Designing a minibinder for a DUF2007 domain-containing protein

The target is a DUF2007 domain-containing protein from a Deltaproteobacteria bacterium.

Target sequence: MFETLEGVYATGDLFAIEVAKGVLESNGVFARIKEAGASPYPVSVVTGLADRILLTYPESAKRARELLRLAEEDGVLSGGSLLEG

Starting binder sequence: DRNYEKREAFRKLFKKIEELKEAVENGDLEKIEEIDELQEEAEKLAKKYNDKRARAFYRVFKRKFQEIEELYEEKQ

Modelled complex:
């Protein structure tokens, strides 16, 4: 099994990443949360350094980014950054 | 900002739910008794704001409550 997952959203805020996952799953898009990096110490929630990445299948990444962008526009999602593949 | 206040209300409840999950993970199984109160708070908050954001936040809570219940049953 060598399928590569693609990151679409990054944040240091656990609530934000769970909301983002929920947005994708409620729209039928696979979502998995991965803690980023090998560091044993998470970055500050206040900083722009994200320690959590939302992943999906590459073939779903475009739709996932669009869903997340719309969620940000609607005020549903905030506190993270969309990742360009 | 009303959007800030709304988000903070849900964030505060999320923190309480995460604290309950951590307690159950650590074997403090008596804390499961708090889950009913938290579920009631989640329902009231979702009904109070009753919009797309509140529904999205509530879905997160529902998933977390299910996770906590499953964890509790596993550790019983």
């Amino acid at each position: 099994m060598f399928e590569t997952l693609e990151g679409v959203y990054a944040t240091g805020d656990l609530f934000a990443i769970e909301v983002a996952k929920g947005v994708l799953e409620s729209n039928g898009v696979f979502a998995r949360i991965k803690e980023a990096g090998a560091s044993p110490y998470p970055v500050s929630v206040v900083t722009g350094l994200a320690d959590r990445i939302l992943l999906t299948y590459p073939e779903s990444a475009k739709r996932a980014r669009e869903l997340l962008r719309l969620a940000e526009e609607d005020g549903v999602l905030s506190g993270g950054s969309l990742l360009e593949g | 900002d009303r959007n800030y206040e709304k988000r903070e209300a849900f964030r505060k409840l999320f923190k309480k739910i995460e604290e309950l999950k951590e307690a159950v993970e650590n074997g403090d199984l008596e804390k499961i008794e708090e889950i009913d109160e938290l579920q009631e708070e989640a329902e009231k908050l979702a009904k109070k704001y009753n919009d797309k954001r509140a529904r999205a936040f509530y879905r997160v809570f529902k998933r977390k409550f299910q996770e906590i219940e499953e964890l509790y049953e596993e550790k019983q």

All structures and binding effects here are computational predictions, with no experimental measurements behind them.

What does F14T do to the starting design, our first incumbent? Phe14, on the binder's first helix, rests against the target's Leu14 and Phe15. The variant is a much poorer predicted binder, and it cannot be placed reliably on the target. Threonine is small and partly polar, so it probably leaves uncovered the hydrophobic surface that the ring buries.

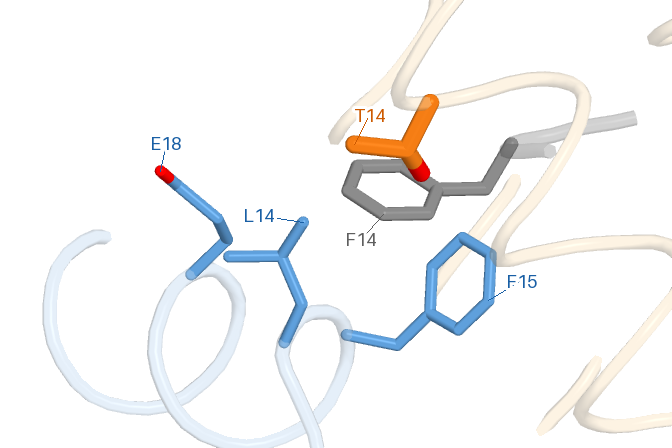
F14T beside the target's Leu14, Phe15 and Glu18, with the old side chain gray, the new one orange and target residues blue. Dashes in these pictures mark polar contacts in a single prediction; the text counts only contacts that most of the models share.

How does F14L fare, putting leucine where the ring meets the target's Leu14 and Phe15? It too is a much poorer predicted binder, with no dependable binding mode. Leucine is hydrophobic, so this patch seems to need more than that, perhaps the reach and flat face of phenylalanine.

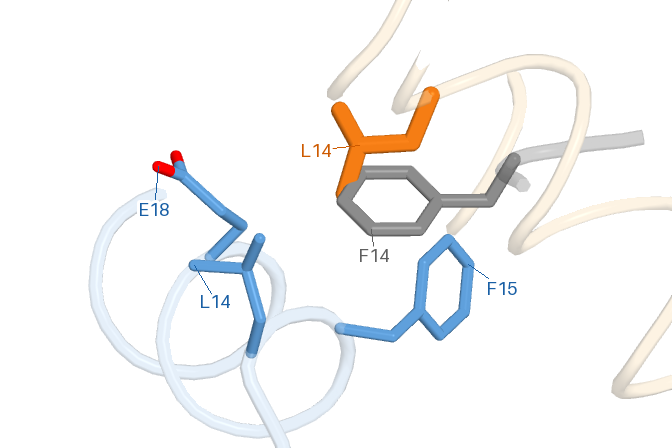
F14L with the target's Leu14, Phe15 and Glu18.

What about F57L/R59K, on the binder's third helix? Phe57 lies against the target's Phe15 and Val19, while Arg59 only grazes its Ser26. The result is a far poorer predicted binder whose position is uncertain. Losing the ring is the likelier cause, since lysine preserves the charge at a marginal site, but the replacements are not tested apart.

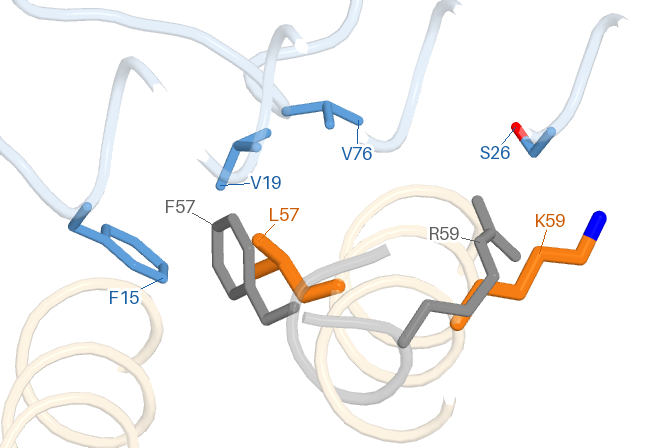
F57L/R59K with the target's Phe15, Val19, Ser26 and Val76.

What follows from R11L/F14L? The binder's Arg11 forms a salt bridge with Asp13 in a target loop, next to the patch that its Phe14 covers. This variant is a far poorer predicted binder and finds no convincing fit. Leucine cannot pair with a carboxylate, but F14L is damaging alone, so the value of the salt bridge remains unclear.

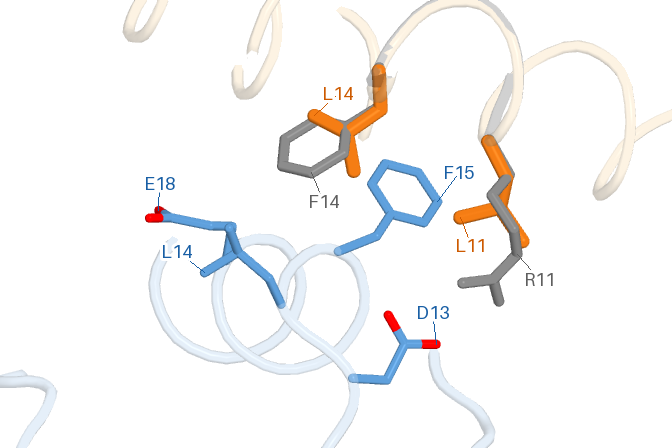
R11L/F14L laid onto the incumbent's pose, with the target's Asp13, Leu14, Phe15 and Glu18.

How does the third helix respond to R53N/F57A? Arg53 lies along the target's Gly75 and Val76, and Phe57 against its Phe15 and Val19. The variant is a poorer predicted binder, and it sits differently. Asn53 hydrogen-bonds to the target's Asp74 and touches Ala71 and Val76, while Ala57 keeps Phe15 but loses Val19. The binder's Asn3 and Lys6 gain hydrogen bonds to target backbone, but its Lys52 loses a salt bridge to Asp74 and its Glu18 leaves the target's Leu14. The new polar contacts apparently do not repay these losses.

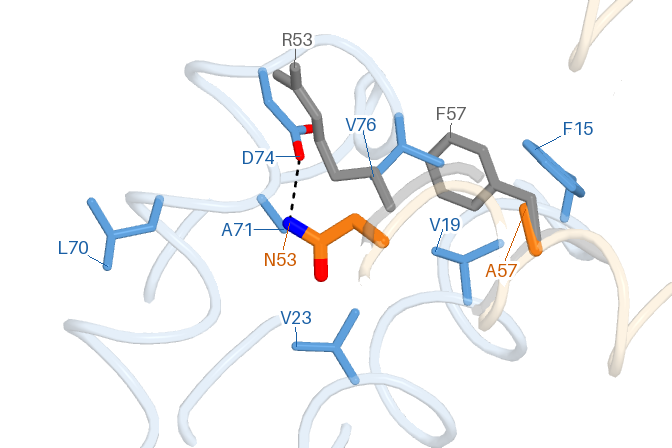
R53N/F57A, with the old binder laid onto the new pose, near the target's Phe15, Val19, Ala71, Asp74 and Val76.

Where does F14V/F61L lead? The binder's Phe14 covers the target's Leu14 and Phe15, whereas its Phe61 only brushes Phe15. We get a much poorer predicted binder with no trustworthy placement. Valine is shorter even than leucine, so the change at 14 could suffice to explain this, leaving F61L unjudged.

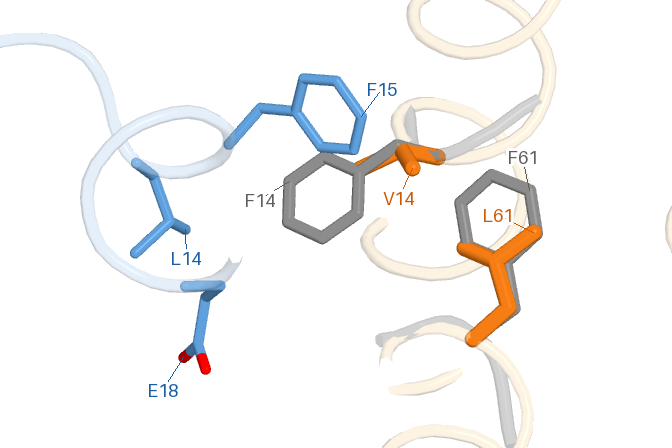
F14V/F61L laid onto the incumbent's pose, with the target's Leu14, Phe15 and Glu18.

What is the effect of F14Q/F57Y? Both original rings touch the target's Phe15, with Phe14 also on Leu14 and Phe57 on Val19. The pair makes a far poorer predicted binder that does not dock convincingly. Glutamine's polar amide probably suits the hydrophobic patch badly, which would mask any effect of Tyr57.

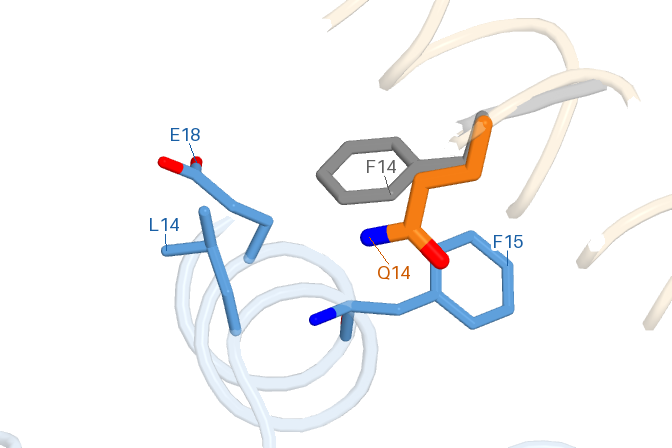
F14Q laid onto the incumbent's pose, with the target's Leu14, Phe15 and Glu18.

How does F14I/V60H compare? Besides the ring on the target's Leu14 and Phe15, it replaces Val60, which sits against Glu18 and Val19 on the same target helix. It is a much poorer predicted binder, again without a reliable arrangement. Isoleucine lacks the ring's shape and histidine is bulkier and more polar than valine, so either could be responsible.

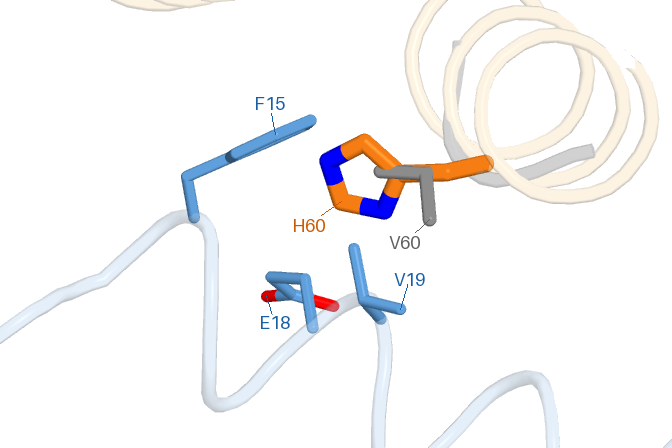
V60H laid onto the incumbent's pose, with the target's Phe15, Glu18 and Val19.

What happens with R11W alone, at the arginine that pairs with the target's Asp13? A far poorer predicted binder results, its location on the target unresolved. Here the binder's Phe14 is intact, so position 11 matters in its own right. The cause may be the lost charge pairing, the bulk of tryptophan, or both.

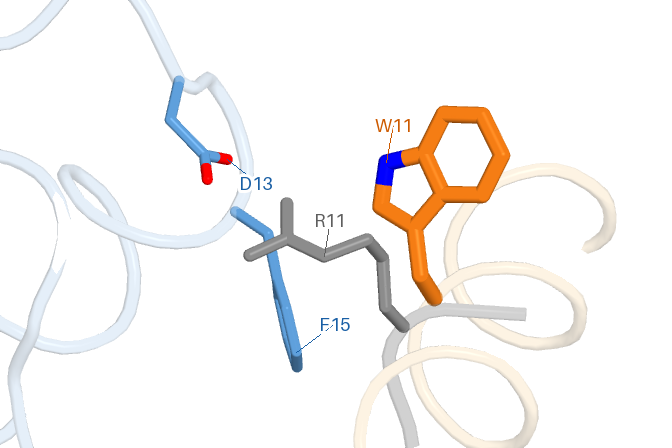
R11W with the target's Asp13 and Phe15.

What comes of F10Y/F14Y, which adds a hydroxyl to each of two first-helix rings? Phe10 touches the target's Phe15, and Phe14 its Leu14 and Phe15. The variant is a much poorer predicted binder, and no credible complex emerges. A hydroxyl may be crowded or buried without a partner, though at which position is unknown.

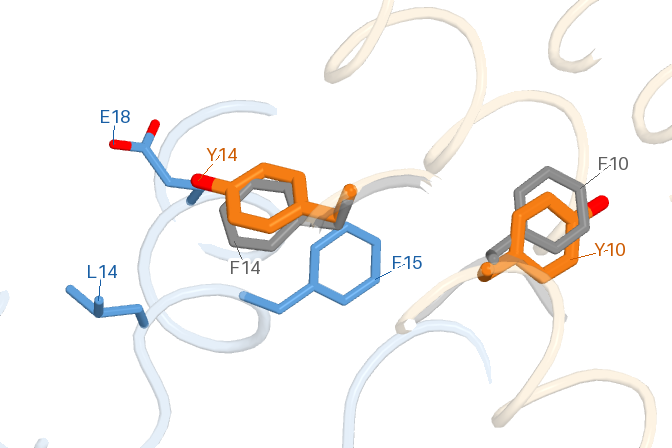
F10Y/F14Y with the target's Leu14, Phe15 and Glu18.

And F14V/R63N? The binder's Phe14 covers the usual hydrophobic patch, while its Arg63 forms salt bridges with the target's Glu18 and Glu25, hydrogen-bonds to the Glu18 backbone and lies near the like-charged Lys21. This is another far poorer predicted binder with an uncertain placement. Short, neutral asparagine cannot make salt bridges, but losing Phe14 may be explanation enough.

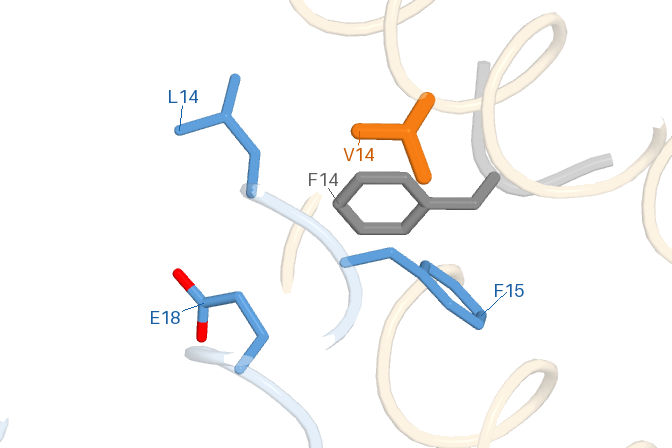
F14V with the target's Leu14, Phe15 and Glu18.

What does K15Y/A56L bring? Lys15, on the binder's first helix, has no persistent contact, and Ala56, on the third, just reaches the target's Val76. The variant is a better predicted binder and becomes the incumbent. Tyr15 lies against the target's Leu14 and hydrogen-bonds to Asp13 and to the backbone of Leu14 and Phe15. Leu56 settles over the target's Gly22, whose lack of a side chain leaves room. The binder's Asn3 and Arg7 gain hydrogen bonds to the backbone of Asp74 and Val76, while its Lys52 lets go of those residues. Both replacements plausibly help by putting underused positions to work.

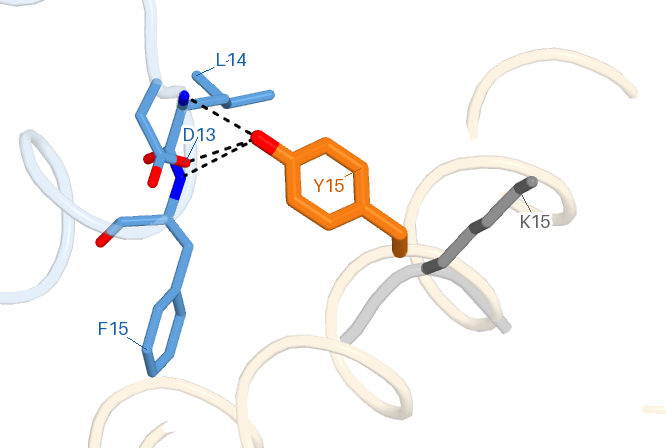
K15Y with the target's Asp13, Leu14 and Phe15.

How does R53P/F57H compare with this incumbent? Arg53 now forms a salt bridge with the target's Asp74 and touches Val76, and Phe57 touches Phe15, Val19 and Val76. The variant is about as good a predicted binder, so the incumbent stays. Pro53 retains only Val76. His57 still meets Phe15 and Val19 and hydrogen-bonds to the Val76 backbone, as the binder's Arg7 ceases to. Its Leu56 also gains the target's Val23 and Val76. These gains may offset the lost salt bridge.

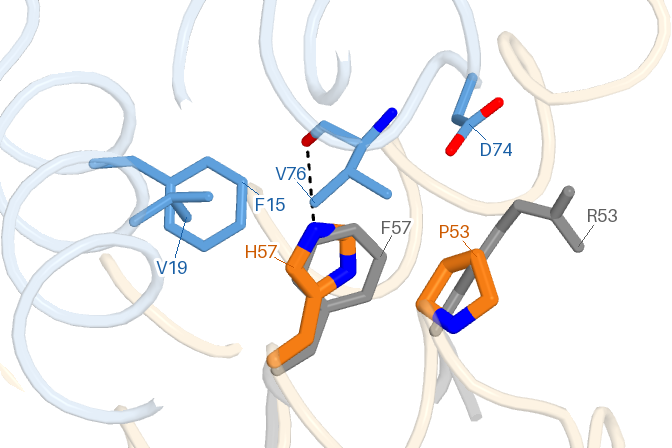
R53P/F57H with the target's Phe15, Val19, Asp74 and Val76.

What does Y15W change? The binder's Tyr15 touches the target's Leu14 and hydrogen-bonds to Asp13 and the neighboring backbone. Tryptophan gives a poorer predicted binder. It still touches Leu14 but makes none of the hydrogen bonds, suggesting that tyrosine's hydroxyl, placed at the start of the target helix, matters more than ring size.

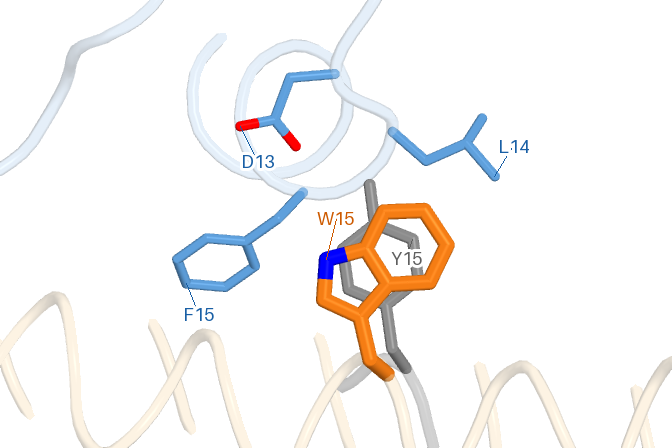
Y15W with the target's Asp13, Leu14 and Phe15.

What about E18F, where the binder's glutamate leans on the target's Leu14? The variant is neither a better nor a poorer predicted binder and is not kept. Phe18 touches the same leucine and nothing new, so the position is probably too peripheral to reward a hydrophobic ring.

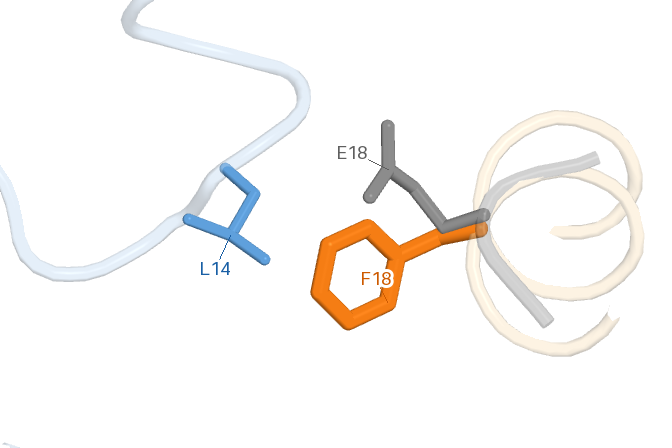
E18F with the target's Leu14.

How does the incumbent take F57Y/V60I? Its Phe57 contacts the target's Phe15, Val19 and Val76, and its Val60 now touches only the target's Glu18. Together the replacements yield a better predicted binder, the new incumbent. Tyr57 preserves the ring's packing and hydrogen-bonds to the Val76 backbone, a contact the binder's Arg7 gives up. The longer Ile60 reaches Val19 as well as Glu18. Both look useful, though their shares cannot be separated. This also supports blaming glutamine in F14Q/F57Y.

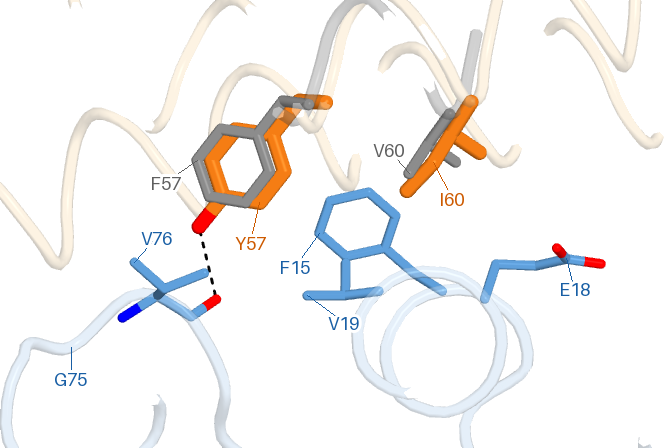
F57Y/V60I with the target's Phe15, Glu18, Val19, Gly75 and Val76.

What does K6R do at a first-helix position with no lasting target contact? The variant is a better predicted binder and takes over as incumbent. Arg6 makes no steady contact either, but the binder's Asn3 now touches the target's Gly75 and its Arg7 hydrogen-bonds to that glycine's backbone. The effect may be indirect, since the new residue's own contacts do not explain it.

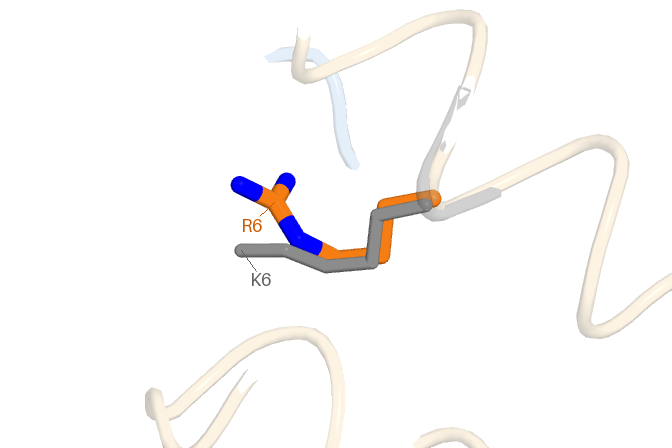
K6R, with no target residue near enough to draw.

What is the result of D36A/K62M, on the binder's second and third helices? Neither original residue holds a steady contact with the target. The variant is an equally good predicted binder, near enough, and the incumbent remains. The new residues also stay clear of the target, probably leaving the interface undisturbed.

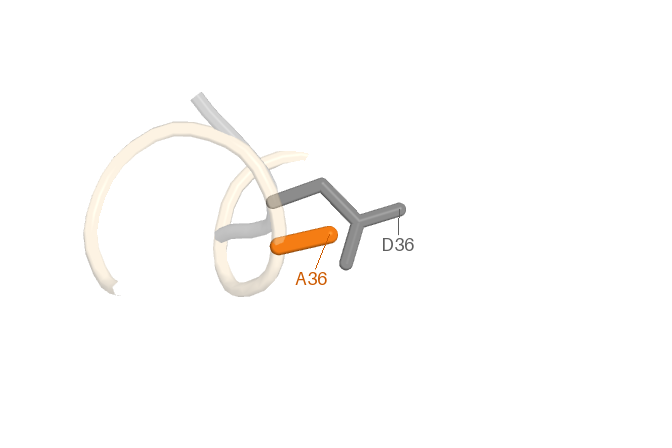
D36A, with no target residue near enough to draw.

How does N3A/K21H fare? On the binder's first helix, Asn3 touches the target's Gly75 and Lys21 has no regular partner. This comparable predicted binder is not adopted. Ala3 still touches Gly75, and His21 gains nothing. The binder's Tyr15 and Arg53 lose hydrogen bonds to the backbone of the target's Phe15 and Asp74, and its Lys64 loses a salt bridge to the target's Glu18, so those particular contacts may be dispensable.

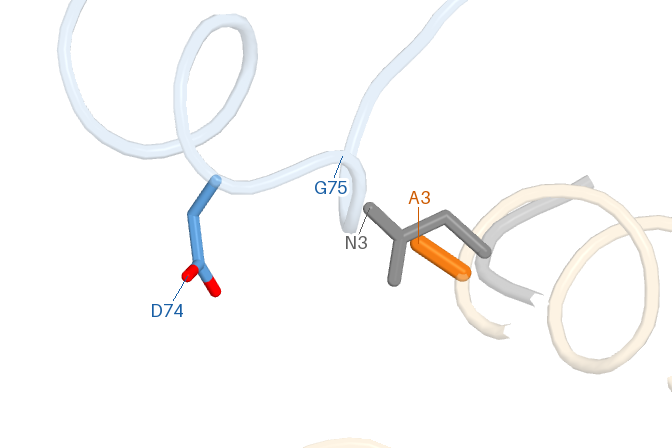
N3A with the target's Asp74 and Gly75.

The best design overall carries K6R/K15Y/A56L/F57Y/V60I. It is a far better predicted binder than the start, and its interface is modelled with confidence.

Final binder sequence: DRNYERREAFRKLFYKIEELKEAVENGDLEKIEEIDELQEEAEKLAKKYNDKRARLYYRIFKRKFQEIEELYEEKQ

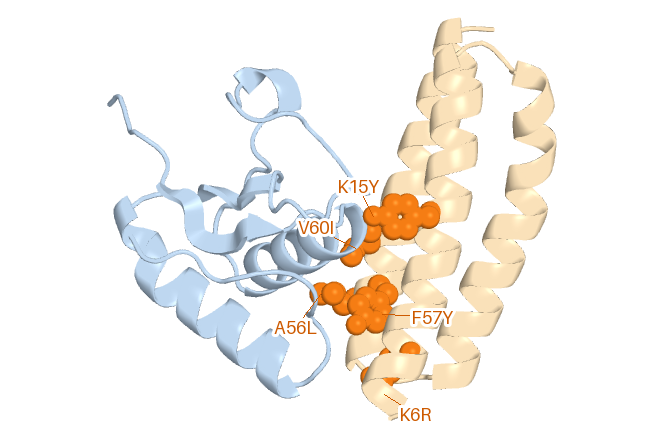
The final complex, with the target pale blue, the binder pale orange and side chains that differ from the start as orange spheres.

The predictions favor a binder whose first and third helices cover the target's Leu14, Phe15 and Val19, with polar contacts around that patch. On the first helix they favor phenylalanine at 14, retained alongside Phe10, with arginine at 11 facing the target's Asp13 and tyrosine at 15 hydrogen-bonding there. Arginine at 6 is also preferred, for unclear reasons. On the third helix they favor leucine at 56 over the target's Gly22, a ring at 57 that can also hydrogen-bond to its Val76 backbone, and isoleucine at 60 against its Val19, although these come from paired replacements. The binder's Arg63 and Lys64 complement the target's Glu25 and Glu18, but their individual worth is untested.

The predictions argue against replacing the binder's Phe14, even with leucine, against tryptophan at 11 or 15, and, less firmly, against leucine or alanine at 57. The replacements tried at binder positions 3, 18, 21, 36 and 62 make little predicted difference.